Changing a minibinder against thioredoxin, one residue at a time

The target was a thioredoxin from Bacteria candidate phyla: MILLTDENFKEEIQNSQKPMLVDFWSAHCLPCFMLFPVLEKLSEEYKDRALFAKLNIDESPNTARDYEIDRIPLVLLFKEGKLAGGFVGFQPEETVKEWLEKNLAQ

The starting design was a 71-residue helical minibinder: SAIRRRVRNLYNDVRAFLNFLESQPQDYSDLIRDAREILEELRNAGSSERELAETRKRALDKFYDVTNRAQ

The two are predicted to dock like this:
Amino acid sequence: MILLTDENFKEEIQNSQKPMLVDFWSAHCLPCFMLFPVLEKLSEEYKDRALFAKLNIDESPNTARDYEIDRIPLVLLFKEGKLAGGFVGFQPEETVKEWLEKNLAQ
Amino acid sequence: SAIRRRVRNLYNDVRAFLNFLESQPQDYSDLIRDAREILEELRNAGSSERELAETRKRALDKFYDVTNRAQ
Repeated sequence: MILLTDENFKEEIQNSQKPMLVDFWSAHCLPCFMLFPVLEKLSEEYKDRALFAKLNIDESPNTARDYEIDRIPLVLLFKEGKLAGGFVGFQPEETVKEWLEKNLAQ
Repeated sequence: SAIRRRVRNLYNDVRAFLNFLESQPQDYSDLIRDAREILEELRNAGSSERELAETRKRALDKFYDVTNRAQ
């Protein structure tokens, strides 16, 4: 997965050639760690359809503030630099796959 | 290389999870041991793309198991 920070977030989102899924997480968040292997596996399966990224909100507070993040993990999907969807909290692999299929469809 | 970066990133993710487990009041001794073994396996990954990919796959499956057992 791509590592996003306050320094590169806007550039990576704007320049993405594919939809970009961003996982907002914290080092103090067990459900965030449960989601890592799920998204890492799906990043390989969906590599032709989407880019997968994550941002640590403890280390990138400006971006966390810009999106008013108050619950984590938060997963946001960007298409053509614009917010296109999201979900909050841990989801098992099959649930995330179903969500991706709906949200990567036009 | 993309696979070498993915192995390094997985190492950092498992390290962050280990640090989380060690900071908790709960007794996560078995999970801490298992997370440390994942880190050692990733540290000892071979240098070829095939070896890196195989090591990453095994480590990722173990990380999946360990994180699920932590809930």

The site on the target centred on a largely nonpolar helical surface formed by Leu30, Phe33, Met34, Phe36, Pro37 and Val38. Trp25 and His28 lay nearby, as did the charged Glu40, Lys41, Glu44 and Lys54. The binder met this surface with its first and third helices. All structures and binding outcomes described here were computed, not measured. Each round made one substitution in the working design, the best so far, and was judged against it.

In round 1, with Asp13Pro, the binder ended up with far worse predicted binding. Asp13, in the first helix, had rested on the target's Phe36 and formed a salt bridge with its Lys54. Proline kept only the Phe36 contact. It also lacks the backbone NH needed for helical hydrogen bonding, so it may have strained the helix. Asp13 was retained.

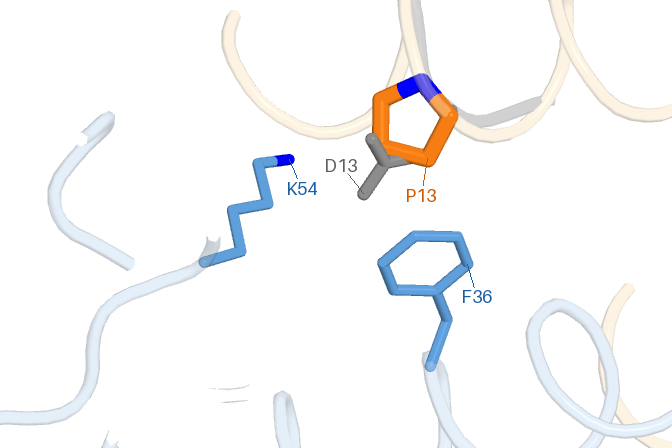
Asp13Pro beside the target's Phe36 and Lys54, with the old side chain gray, the new one orange and target residues blue. These views use one predicted model apiece and draw its polar contacts as dashes; the description keeps to bonds found in a majority of the models.

The Phe17Leu form of the binder, in round 2, was predicted to grip the target far less tightly. Both side chains reached from the first helix to the target's Phe33, but with leucine the binder's Tyr64 lost touch with the target's Val38 and Lys41. A broad aromatic ring perhaps seated the binder better than a smaller, branched side chain could. Phe17 stayed.

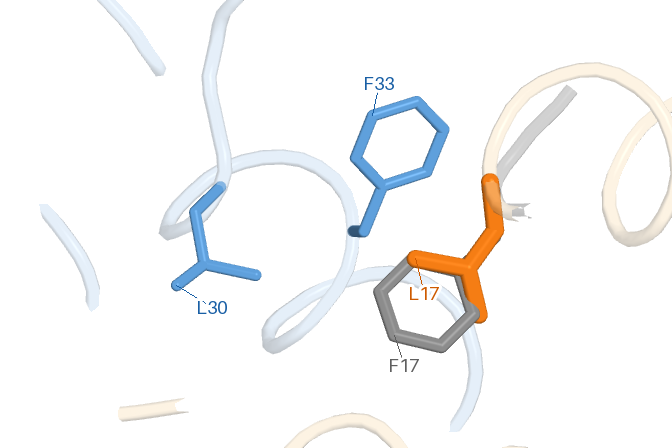
Phe17Leu with the target's Leu30 and Phe33.

When it came to Asp13Thr in round 3, modelled binding got much worse. Threonine touched the target's Phe33 as well as Phe36, and replaced the salt bridge to Lys54 with a hydrogen bond. These reasonable contacts did not explain the loss. Threonine branches close to the backbone and, like proline, may have suited the helix poorly. It was discarded.

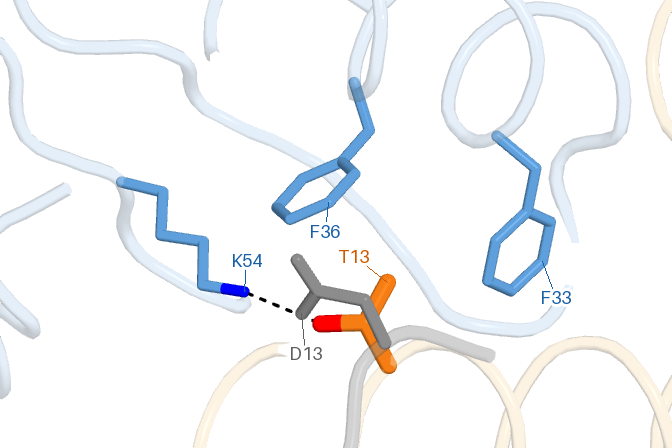
Asp13Thr with the target's Phe33, Phe36 and Lys54.

With Asn68Asp in round 4, binding was expected to be far poorer. Asn68, in the third helix, had only grazed the target's Met34, and the variant could not be placed reliably on the target. A negative charge beside a nonpolar surface may have been costly, but the cause remained uncertain. Asn68 was kept.

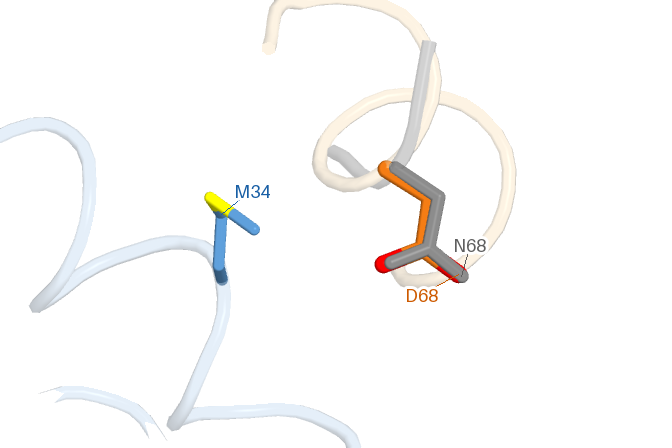
Asn68Asp near the target's Met34, with the variant laid onto the earlier design's pose.

As for Arg6Glu in round 5, the binder was predicted to bind about as well as before. The substitution turned a salt bridge between the first helix and the target's Glu44 into a close approach of like charges. Tolerance of this reversal suggested that the pair contributed little, as is common where water screens charges. The working design kept Arg6.

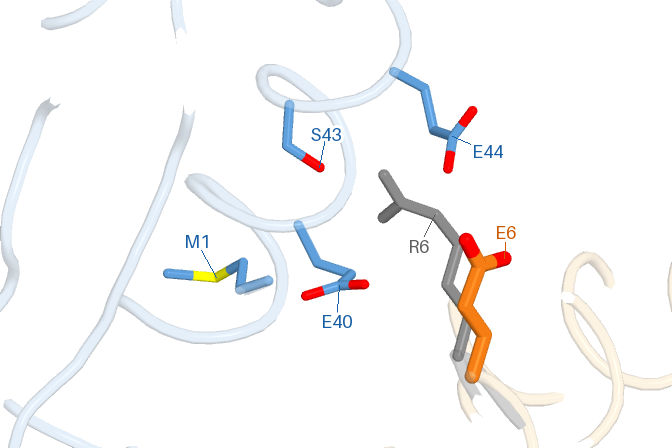
Arg6Glu with the target's Met1, Glu40, Ser43 and Glu44.

The Leu60Tyr variant of round 6 had a much weaker computed grip. Leu60, in the third helix, had nestled against the target's Pro37, Glu40 and Lys41. Tyrosine gained a hydrogen bond to the Pro37 backbone but gave up Glu40. The binder's Arg6 also lost its salt bridge, and its Tyr64 left the target's Val38 and Lys41. The larger ring probably disturbed the surrounding fit, and it was rejected.

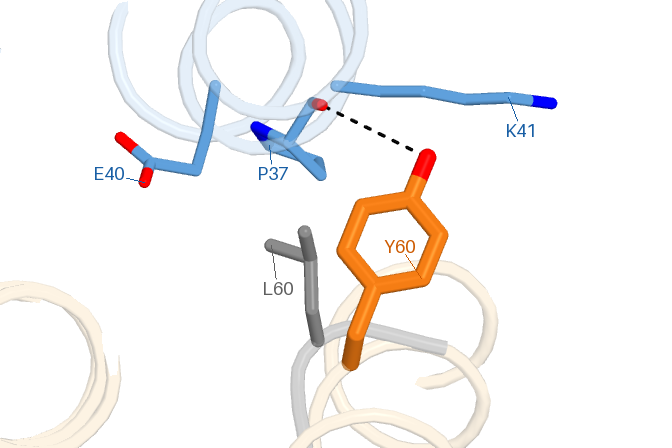
Leu60Tyr with the target's Pro37, Glu40 and Lys41.

For Phe63Tyr in round 7, predicted binding got worse. Phe63, also in the third helix, had lain against the target's Phe36 and Pro37. Tyrosine formed a hydrogen bond to the backbone of the target's Phe33 and kept Pro37, but lost Phe36. The new bond apparently did not repay the lost packing and the cost of bringing a hydroxyl into nonpolar surroundings. Phe63 remained.

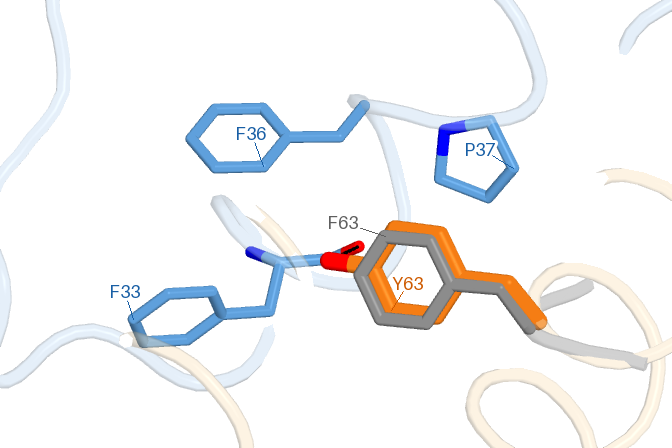
Phe63Tyr with the target's Phe33, Phe36 and Pro37.

With Asp13Met in round 8, binding was expected to be better. Methionine gave up the salt bridge to the target's Lys54 but spread across its Trp25, Phe33 and Phe36, and the binder's Phe63 now reached Phe33 too. Unlike proline and threonine, methionine is long, flexible and comfortable in a helix, which probably let it fit this aromatic cluster. The binder's Tyr64 again left the target's Lys41, so that contact seemed dispensable. Met13 entered the working design.

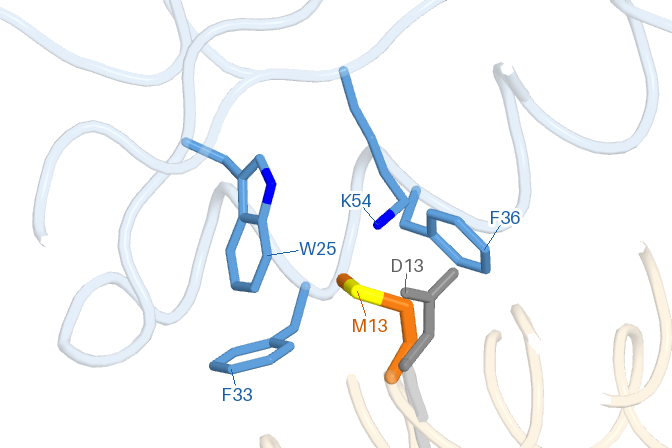
Asp13Met with the target's Trp25, Phe33, Phe36 and Lys54.

Round 9 made Asp30Glu, and the binder ended up with about the same predicted binding. This position in its second helix had no lasting contact with the target before or after, so a longer side chain of the same charge had little to alter. It was not adopted.

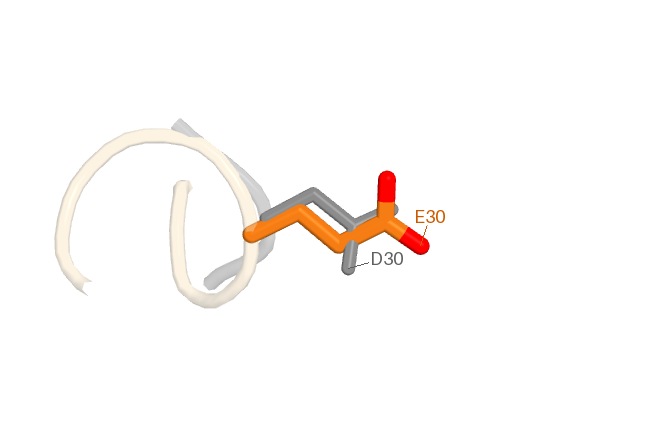
Asp30Glu in the binder, with no target residue close enough to be drawn.

The Thr67Leu form, in round 10, was modelled as gripping far less tightly. Thr67, in the third helix, had fitted against the target's Phe33 and Met34, whereas the variant had no trustworthy placement. Leucine would seem to suit such nonpolar neighbours, but there may have been no room for it. Thr67 was retained.

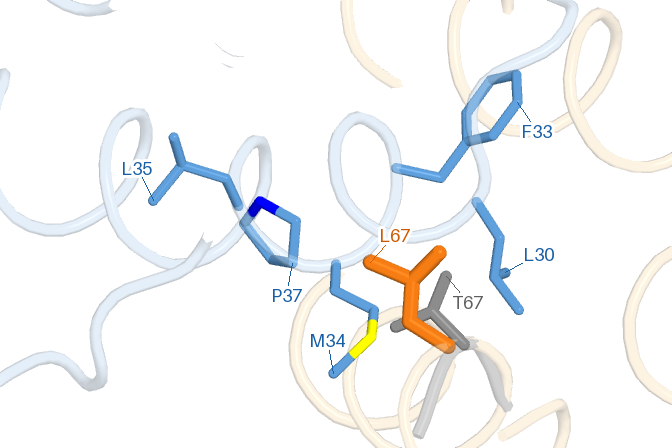
Thr67Leu, laid onto the earlier design's pose, with the target's Leu30, Phe33, Met34, Leu35 and Pro37.

When it came to Asn9Gln in round 11, predicted binding got better. Asn9, in the first helix, had merely brushed the target's Met1 and Phe36. Glutamine made a hydrogen bond to the Met1 backbone, and the binder's Met13 gained contact with the target's Lys54. One extra methylene group probably brought the amide within reach of its partner. Gln9 was carried forward.

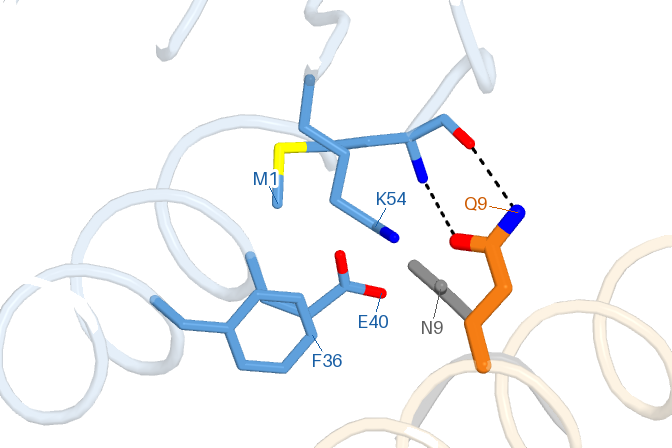
Asn9Gln with the target's Met1, Phe36, Glu40 and Lys54.

With Arg56His in round 12, binding was expected to improve. Arg56, in the third helix, had lain against the target's Glu40 and formed salt bridges with it and Glu44. Histidine stayed against Glu40 and hydrogen-bonded to it instead. The binder's Leu60 picked up the target's Lys41, while its Met13 left Lys54. A compact, less mobile side chain may have fitted well enough to outweigh the lost charge pairs. His56 joined the working design.

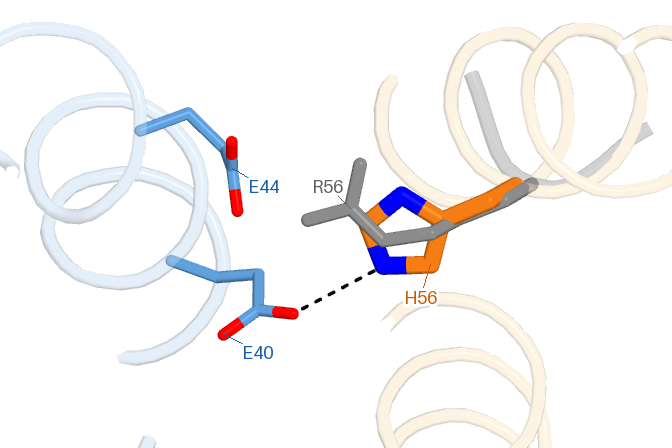
Arg56His with the target's Glu40 and Glu44.

As for Ala70Met in round 13, the binder ended up much worse in predicted binding. Ala70, late in the third helix, had sat against the target's Leu30. Methionine found no stable partner and the binder shifted, loosening His56 from the target's Glu40 and parting Tyr64 from the target's Phe90. The close approach to Leu30 probably required a small side chain, and Ala70 stayed.

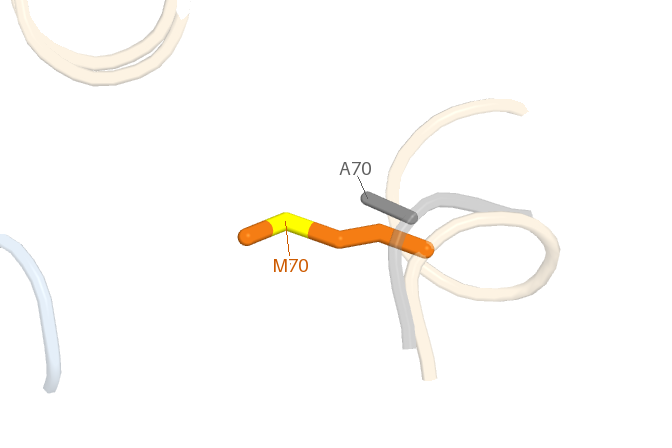
Ala70Met, with the old binder laid onto the new pose and no target residue close enough to be drawn.

The Arg5Thr form, in round 14, was predicted to grip about as tightly as the working design. Neither residue, early in the first helix, engaged the target consistently. The binder's Phe17 lost a contact with the target's Leu30 at no evident cost. Arg5 was left in place.

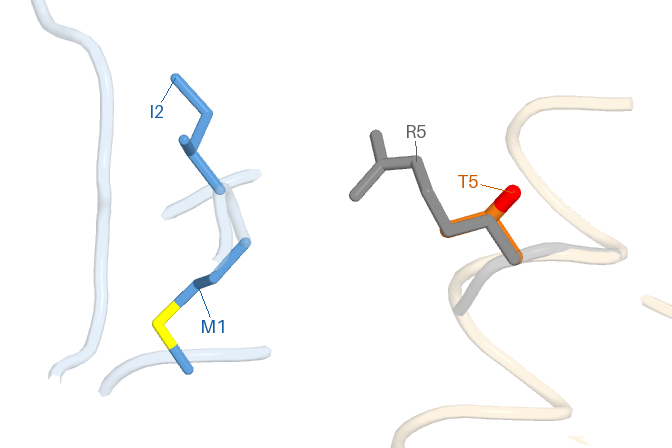
Arg5Thr with the target's Met1 and Ile2.

For Gln71Trp in round 15, computed binding got far worse. Gln71, in the loop at the binder's end, had rested on the target's Met34. With tryptophan, no reliable arrangement of the complex emerged, so crowding by the bulky ring was only a possible explanation. Gln71 was kept.

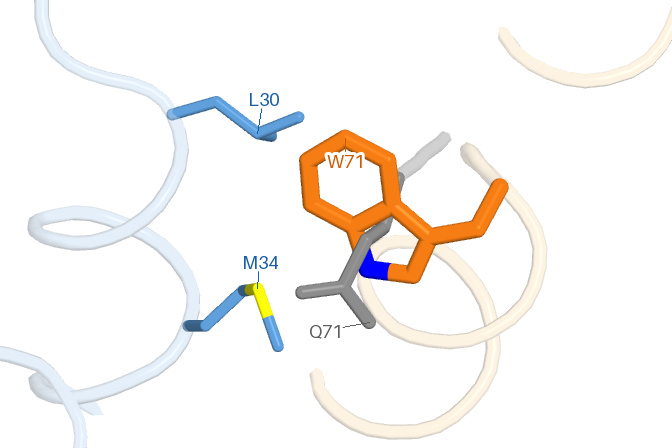
Gln71Trp, laid onto the earlier design's pose, with the target's Leu30 and Met34.

With Phe20Ala in round 16, binding was expected to be poorer. Phe20, in the first helix, had covered the target's His28, Leu30 and Phe33. Alanine only skimmed Ala27, Leu30 and Phe33, and the binder's Ala70 also lost Leu30. New contacts from the binder's Arg6 and Asn68 apparently could not make up for the missing ring, and Phe20 remained.

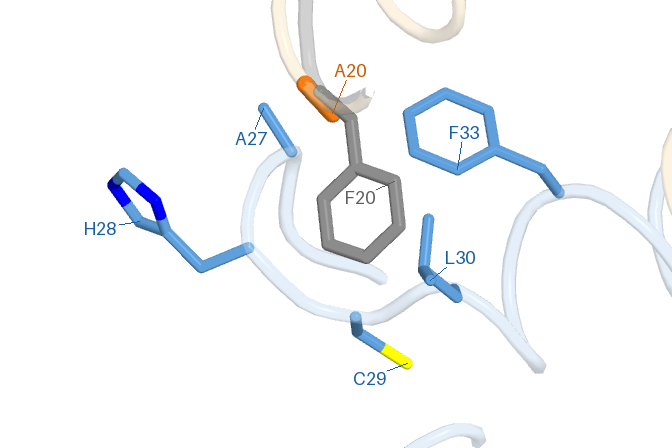
Phe20Ala with the target's Ala27, His28, Cys29, Leu30 and Phe33.

The best design overall came from round 12 and combined Asn9Gln, Asp13Met and Arg56His. It was predicted to bind far better than the starting design, with a confidently modelled interface.

Its sequence was: SAIRRRVRQLYNMVRAFLNFLESQPQDYSDLIRDAREILEELRNAGSSERELAETHKRALDKFYDVTNRAQ

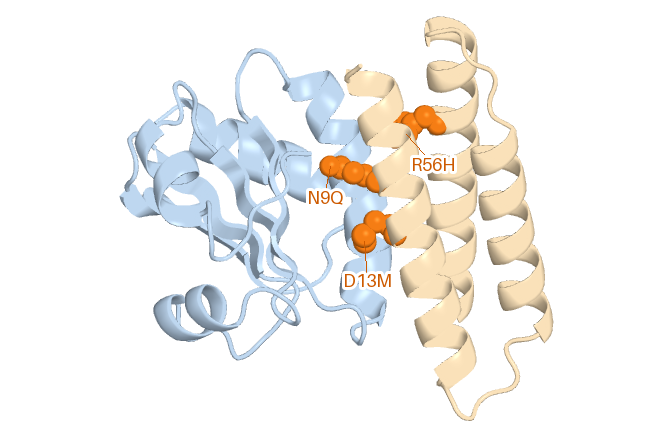
The final complex, with the target pale blue, the binder pale orange and the side chains that differ from the start as orange spheres.

The predictions favored a binder that closely covered the target's nonpolar surface around Phe33, Phe36 and Pro37. In the first helix, this meant flexible methionine at position 13, reaching Trp25 as well, and phenylalanines at 17 and 20. In the third, it meant leucine at 60, phenylalanine at 63, and small residues at 67 and 70 facing the target's Met34 and Leu30. The binder's Ala16 and Tyr64 also lay in the interface but were never varied. Around this centre, the predictions preferred hydrogen bonds from Gln9 to the target's Met1 backbone and from His56 to its Glu40, while the salt bridges tested could be given up.

They disfavored proline or threonine at binder position 13, smaller side chains at 17 and 20, tyrosine at 60 or 63, and added bulk at 70. With less certainty about the cause, they also argued against larger residues at 67 and 71 and a negative charge at 68.